Biochemist: The target is a Lactobacillales beta-N-acetylhexosaminidase, possibly just one domain: MDLKPFKAGIKNGADTVLVAHVVIKSVDPQLPASLSPKIHALLRKKLGFKDVIVTDDLAMGAIRQFAENQRICPEVLAVKAGNDLIMSENVDAGAAAIEQAIKDKQISQKQINRSVLRILKLKEKLGLLK

The starting minibinder is: DDDDDDEEEEEDVEFDANDEDALDALVPPVVARTIRFFAKFLGPSKSGTVRVRIRRTRTKKFVYYFLEIKSAGRTIKILVLVPV

Computed backbone of the complex, before any changes:
């Protein structure tokens, strides 16, 4: 039922989808969409969205508290959920945590490579690359 | 005379990217953050001028925002889903 707006946006040529910090109980009653692997799998598999998925600002209080309670960097959680591009105010610390998570095999290199490719394709389309 | 809210609403907004209040009356905070983030993503504009076409489709549980952001001579189209 809630899929019609996503299908319409993809048909109208959306370059990216932003996933907000909202709980969509019919899909994932436990996690905000921005951190939900189920929501990202729905976008990728059922809706066939192949381009950049971006999260809302990870500095927002409820997301920070959730990450602190689990002692996990919110940027790592966002990547594990399936986001390609991350809106964050802690760029250096987030990047370092993601690199460590890759070394620890918590995030696959294959996933990171695909996200980088999506971002590069978007930048190419926009004329931001040489 | 149809009271169903399934139609699109469209607005064309032009604003200074440095004006944090420019969008407060028009869109929810998540949409404003999205617009500002992607205006910056599109690269520097010396005028600081951003133009956005905002299309809203309201369903019973969500408002669908389809954003067309124009800045620095570039255009990006963003889909954002907001709960009612």
């Amino acid at each position: 039922m809630d899929l019609k707006p996503f299908k319409a946006g993809i048909k109208n040529g959306a370059d990216t989808v932003l996933v907000a910090h909202v709980v969509i109980k019919s899909v994932d009653p436990q996690l905000p969409a921005s951190l939900s692997p189920k929501i990202h799998a729905l976008l990728r598999k059922k809706l066939g969205f192949k381009d950049v998925i971006v999260t809302d600002d990870l500095a927002m209080g409820a997301i920070r508290q959730f990450a602190e309670n689990q002692r996990i960097c919110p940027e790592v959680l966002a990547v594990k959920a399936g986001n390609d591009l991350i809106m964050s105010e802690n760029v250096d610390a987030g990047a370092a945590a993601i690199e460590q998570a890759i070394k620890d095999k918590q995030i696959s290199q294959k996933q990171i490579n695909r996200s980088v490719l999506r971002i590069l394709k978007l930048k190419e389309k926009l004329g931001l690359l040489k | 005379d149809d009271d169903d809210d399934d139609e699109e609403e469209e607005e064309d907004v032009e604003f200074d990217a440095n004006d944090e209040d420019a969008l407060d009356a028009l869109v929810p905070p998540v949409v404003a953050r999205t617009i500002r983030f992607f205006a910056k993503f599109l690269g520097p504009s010396k005028s600081g001028t951003v133009r956005v076409r905002i299309r809203r489709t309201r369903t019973k549980k969500f408002v669908y925002y389809f954003l067309e952001i124009k800045s620095a001579g570039r255009t990006i189209k963003i889909l954002v889903l907001v709960p009612v």

Where do they meet?

Structural biologist: The binder's fourth strand pairs with the target's backbone from Asp15 to Leu18. Its third helix lies against target Leu85, Met87, Leu122 and Leu126, and forms a salt bridge to Asp56. Nothing is measured in a lab: structures and outcomes alike are computed. Each variant is compared with the incumbent, the best design so far.

Biochemist: Where does L42A, R74K, L79I stand against the start?

Structural biologist: Behind, as predicted. Ala42 hardly reaches target Leu126, and Lys74 lacks arginine's hydrogen bonds to the target's Leu126 and Gly127 backbone. Ile79 keeps the strand pairing, so the other mutations seem likelier causes.

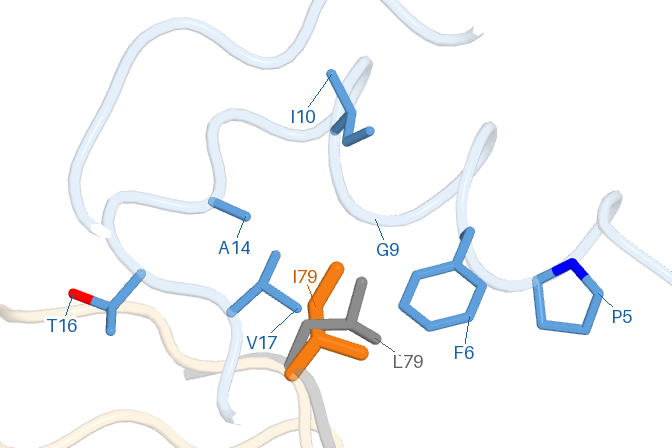
L79I near target Phe6 and Val17, with the old side chain gray, the new orange and target residues blue. The close-ups each come from a single predicted structure, whose polar contacts are dashed; a bond that most other predictions lack is treated as absent in the text.

Biochemist: Would binding be better or worse after V30I, R33Q, L42V, F66L?

Structural biologist: Far worse, in the model. Gln33 trades the salt bridge with target Asp56 for a neutral hydrogen bond to Asp57, and Leu66 leaves target Gly9 and Ala14. Lost charge pairing and coverage probably outweigh Ile30's added contact with target Leu18.

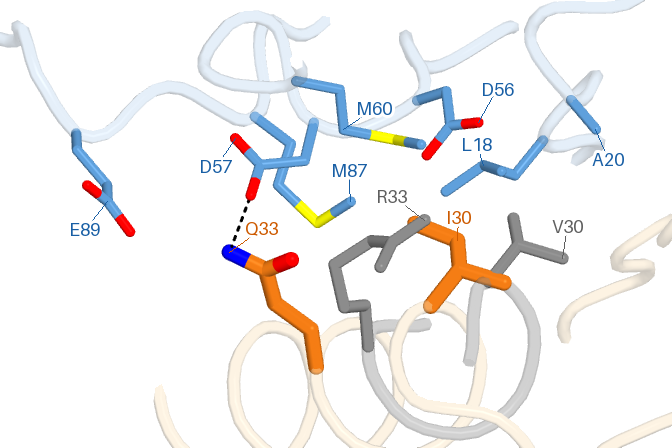
R33Q and V30I near target Leu18, Asp56 and Asp57.

Biochemist: Does V30I, F66Y, K77W, L79P weaken or strengthen binding?

Structural biologist: It is predicted to weaken it. Backbone bonds to target Thr16 and Leu18 disappear, and Tyr66 retains only target Gly9. Proline has no amide hydrogen to donate, so it likely disrupts the paired strand.

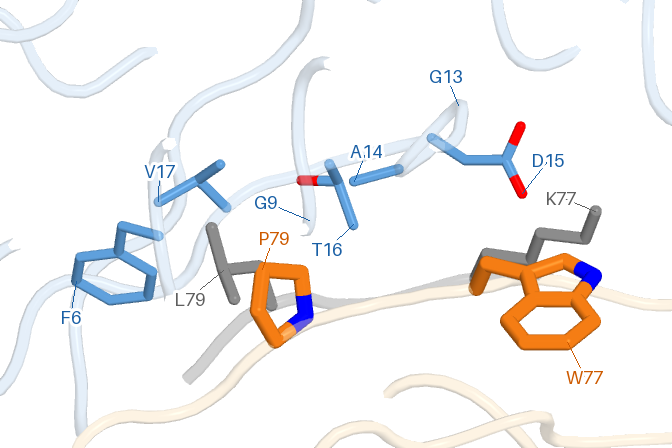
L79P and K77W near target Phe6, Asp15 and Thr16.

Biochemist: After K61E, F62V, I78V, does binding go down?

Structural biologist: No, predicted binding goes up, and this becomes the incumbent. Lys61 had no stable partner, whereas Glu61 hydrogen-bonds to target Ser26 and the Met1 backbone. Val62 still touches target Ile24, Val78 settles against target Thr16, and binder Leu81 extends the strand pairing. No mutation can take sole credit.

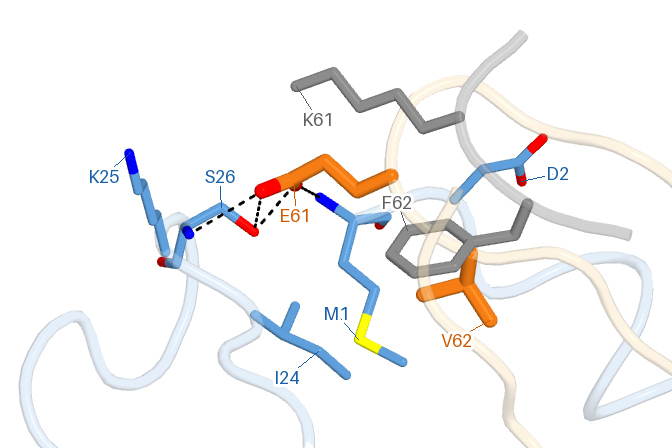
K61E and F62V near target Met1, Ile24 and Ser26.

Biochemist: How does E61W, V62I, R74E, V80M compare with that incumbent?

Structural biologist: It falls behind in the prediction. Trp61 and Ile62 both lose hold of the target. Glu74 loses the bonds to the target's Leu126 and Gly127 backbone, plausibly because a carboxylate cannot donate to carbonyls as arginine does.

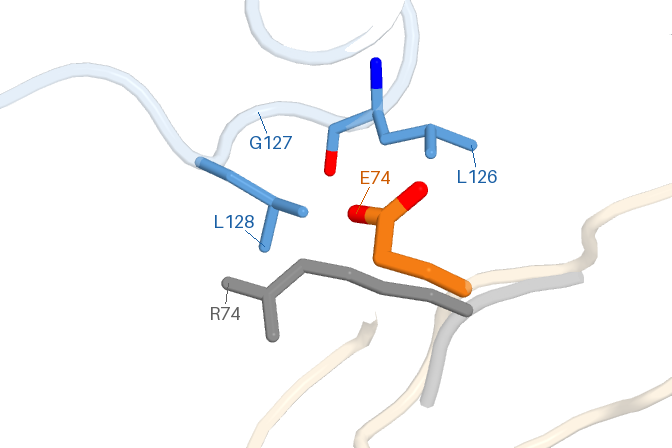
R74E near target Leu126, Gly127 and Leu128.

Biochemist: Better or worse with Y64H, L79F, V80S, L81D?

Structural biologist: Worse, the model suggests. His64 loses target Asp2 and Phe6, and Phe79 leaves target Val17. Ser80 adds a hydrogen bond, but Asp81 loses its backbone pairing and puts a charge beside target Phe6, probably a poor match.

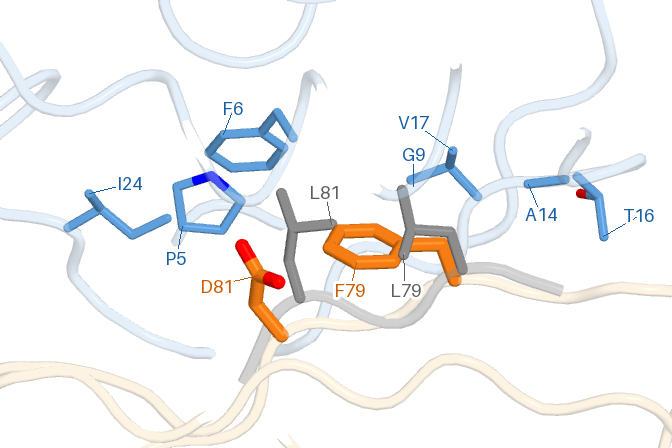
L79F and L81D near target Phe6, Val17 and Ile24.

Biochemist: Does F41M, Y64F, L81I weaken binding or strengthen it?

Structural biologist: Neither; predicted binding is steady, and the incumbent stays. Ile81 preserves the pairing, and Phe64 swaps a bond to target Asp2 for contact with Met1. Met41 gives up phenylalanine's close fit against target Leu122, Lys123, Leu126 and Leu128; the contacts don't explain why no cost shows.

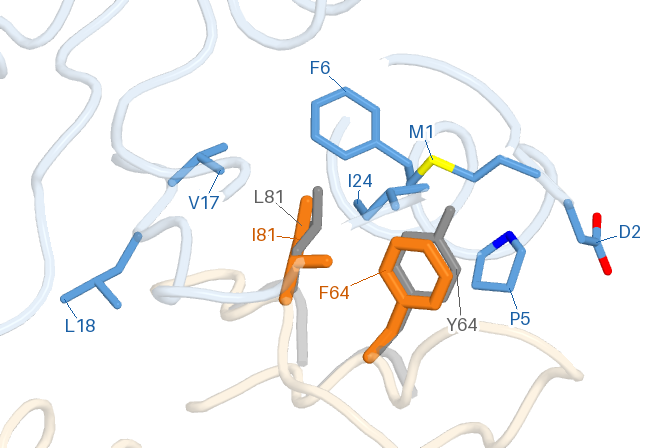
L81I and Y64F near target Met1, Pro5 and Phe6.

Biochemist: Does binding drop with F41N, E61K, L79E?

Structural biologist: Yes, it is expected to. Asn41 only grazes target Leu128, Lys61 loses glutamate's hydrogen bonds, and Glu79 leaves target Val17. Since methionine was tolerated at 41, polarity on these greasy surfaces may matter more than lost contact.

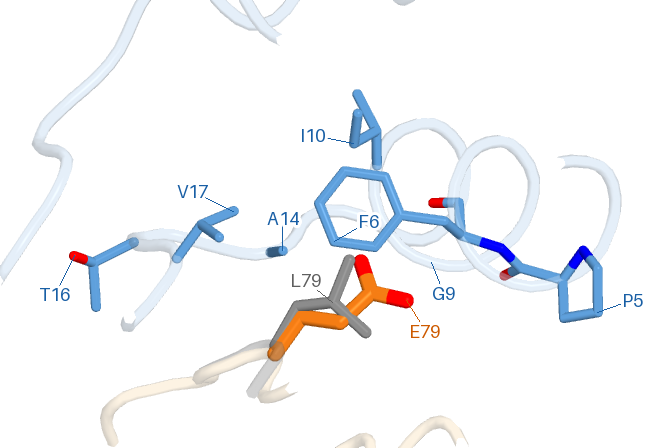
L79E near target Phe6 and Val17.

Biochemist: Where does E61D, V62F, L81A, P83S stand?

Structural biologist: Level with the incumbent, by prediction. Asp61 loses the hydrogen bonds, while Ala81 and Ser83 barely reach target Ala20 and Val22. Phe62 adds target Met1, which may compensate. Apparently Glu61's bonds are not indispensable.

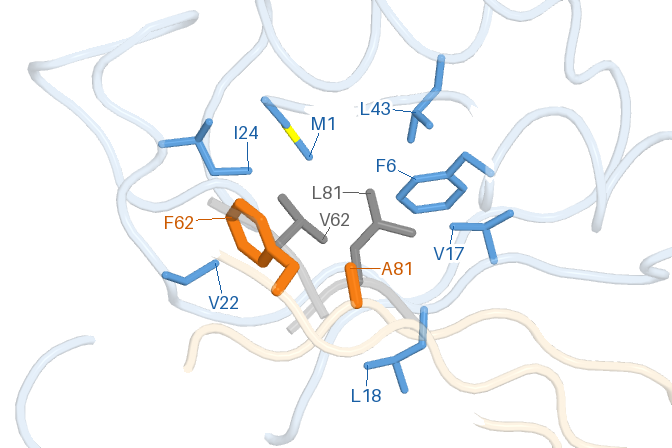
L81A and V62F near target Met1, Phe6 and Ile24.

Biochemist: Would F37D, F38L, L42A, I76A bind better or worse?

Structural biologist: Far worse, as modelled. Asp37 loses target Leu85, Leu38 leaves target Thr16 and Val54, and both alanines barely reach target Leu126. Stripping this much nonpolar bulk probably hollows out the interface core.

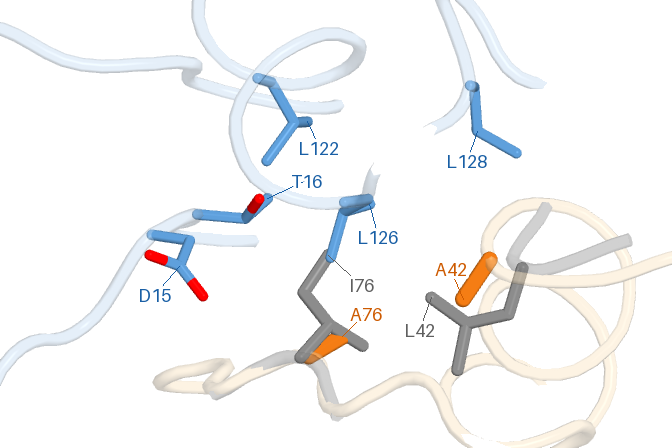
I76A and L42A near target Asp15, Leu122 and Leu126.

Biochemist: Is binding weakened or strengthened by F37Y, L42M, Y64W?

Structural biologist: Neither, in the prediction. Tyr37 still covers target Leu85 and Met87, Met42 meets target Leu126, and Trp64 retains target Asp2, Pro5 and Phe6. Similar chemistry seems to do the same job.

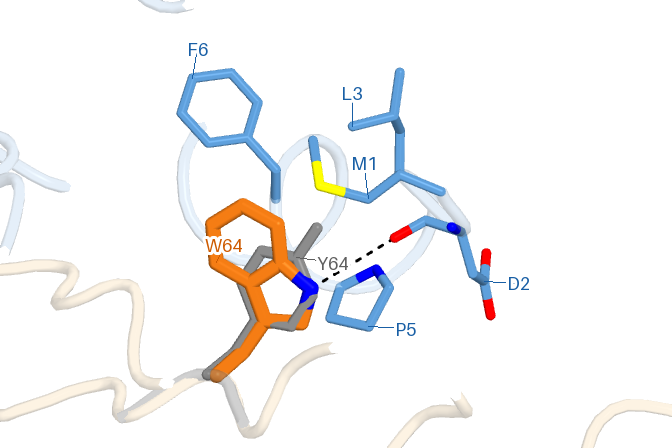
Y64W near target Asp2, Pro5 and Phe6.

Biochemist: Does binding go down after F66Y, R74E, K77P?

Structural biologist: Yes, predicted binding falls sharply. Tyr66 gains a bond to target Asn12, but Glu74 loses arginine's bonds, and Pro77 loses those to target Asn12 and Thr16. Proline again probably interrupts the pairing.

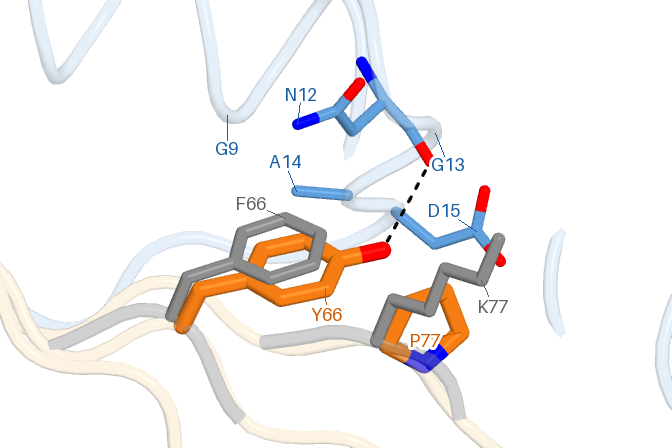
K77P and F66Y near target Asn12, Ala14 and Asp15.

Biochemist: How does T34Y, R74E, V82Y compare?

Structural biologist: It is predicted to trail the incumbent. Tyr34 adds a bond to target Thr16, and Tyr82 rests on target Ala20, yet Glu74 hardly touches the target. Every variant replacing Arg74 has lost ground, though always alongside other mutations.

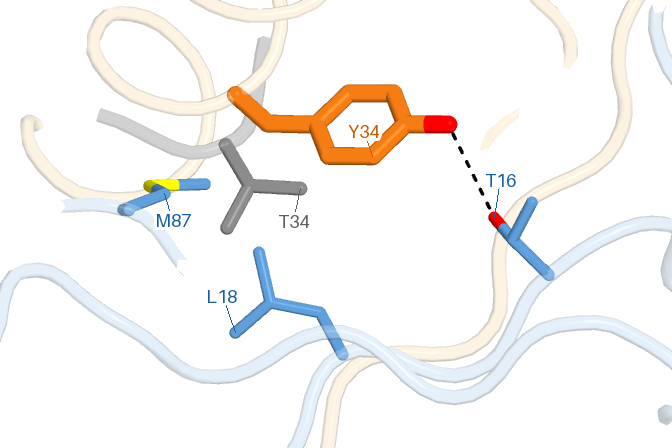
T34Y near target Thr16, Leu18 and Met87.

Biochemist: Better or worse after F41Y, E61V, Y64F, L79F?

Structural biologist: Much worse, computationally. Val61 and Phe64 lose their hydrogen bonds, and binder Thr59 and Val62 disengage. Tyr41 and Phe79 actually touch more target residues, so extra contact is no guarantee. The contacts leave the size of this drop unexplained.

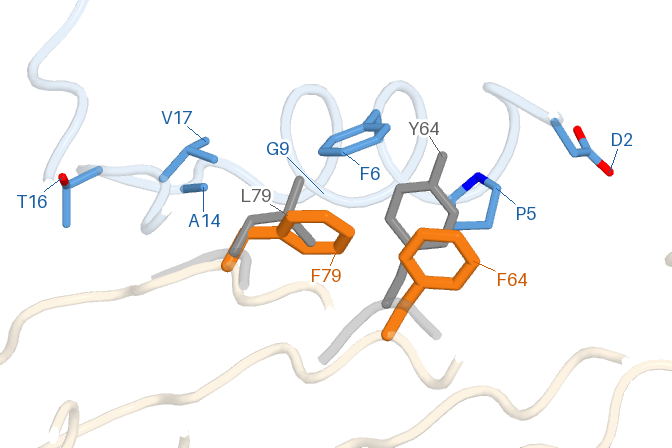
L79F and Y64F near target Pro5, Phe6 and Val17.

Biochemist: Does V30Y, F38H, E61Q, P83L weaken or strengthen binding?

Structural biologist: It weakens predicted binding greatly. His38 bonds to target Thr16 but abandons Val54, and Gln61 loses target Ser26. Tyr30 and Leu83 only brush their partners, target Asp56 and Val22. Both variants replacing Phe38 fare badly, suggesting that its nonpolar ring matters.

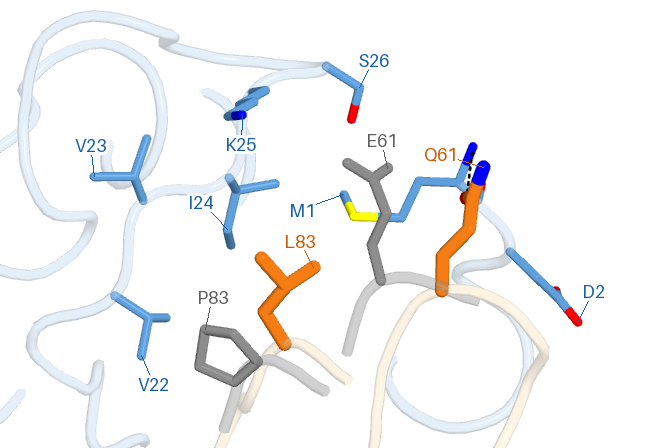
E61Q and P83L near target Met1, Val22 and Ser26.

Biochemist: Is binding reduced by R33M, T59L, E61T?

Structural biologist: Yes, steeply, the model says. Uncharged Met33 loses the salt bridge to target Asp56, and Thr61 finds no steady partner, while Leu59 keeps threonine's contacts. Because losing Glu61's bonds was tolerated once, the salt bridge is the stronger suspect.

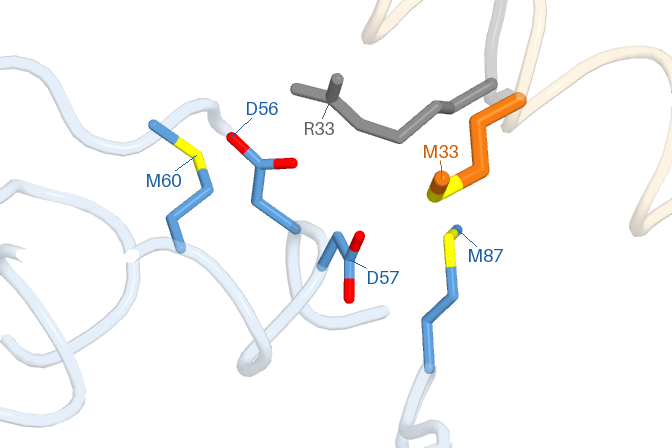
R33M near target Asp56, Asp57 and Met87.

Biochemist: Where does D1N, L42I, L81I, V84P stand?

Structural biologist: Ahead, as predicted, so it becomes the incumbent. Ile42 keeps target Leu126, and Ile81 adds target Met1 while staying paired. Asn1 and Pro84 make no stable contact. L81I also appeared in a level variant, so the source of the gain is uncertain.

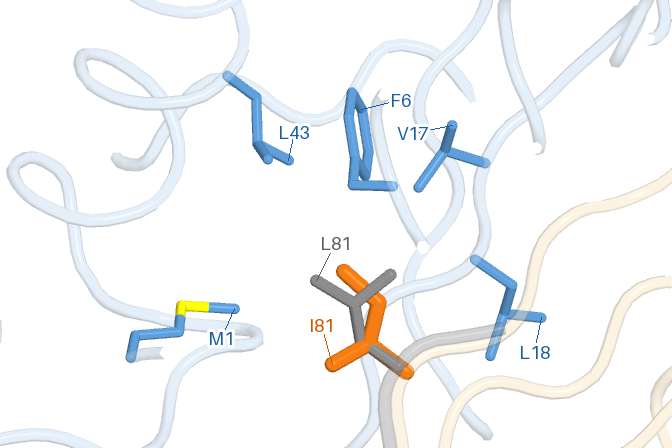
L81I near target Met1, Phe6 and Leu18.

Biochemist: Which design is best overall?

Structural biologist: That one, carrying K61E, F62V and I78V plus D1N, L42I, L81I and V84P. It is predicted to bind far better than the start, with a confidently modelled interface: NDDDDDEEEEEDVEFDANDEDALDALVPPVVARTIRFFAKFIGPSKSGTVRVRIRRTRTKEVVYYFLEIKSAGRTIKVLVIVPP

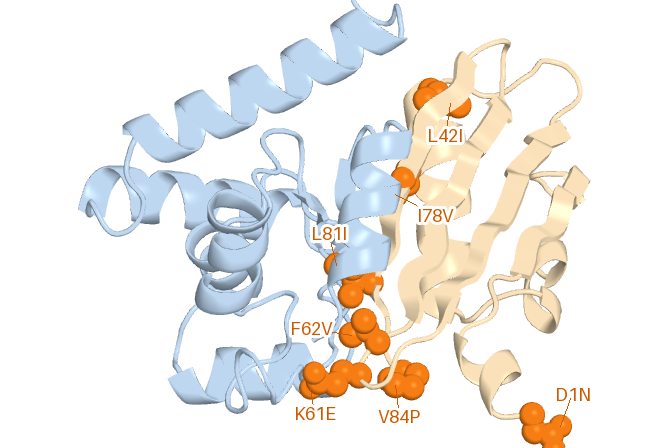
The final complex, target pale blue and binder pale orange, with side chains changed from the start as orange spheres.

Biochemist: What does this target want from a binder?

Structural biologist: The predictions favor an unbroken strand, binder positions 77 to 81, paired with target Asp15 through Ala20, with leucine at 79 and an aliphatic residue at 81. They favor nonpolar bulk at binder 37, 38, 41, 42 and 76, covering target Val54, Met87, Leu122 and Leu126, and aromatic rings at 64 and 66 over the target helix from Pro5 to Asn12.

Among polar contacts, they favor binder Arg33 against target Asp56, Arg74 at the target's Leu126 backbone and, less strictly, Glu61 by target Ser26. They disfavor proline at 77 or 79, polar residues on the greasy patches, alanine at 42 and replacing either arginine. Since mutations always came in groups, each preference remains an inference.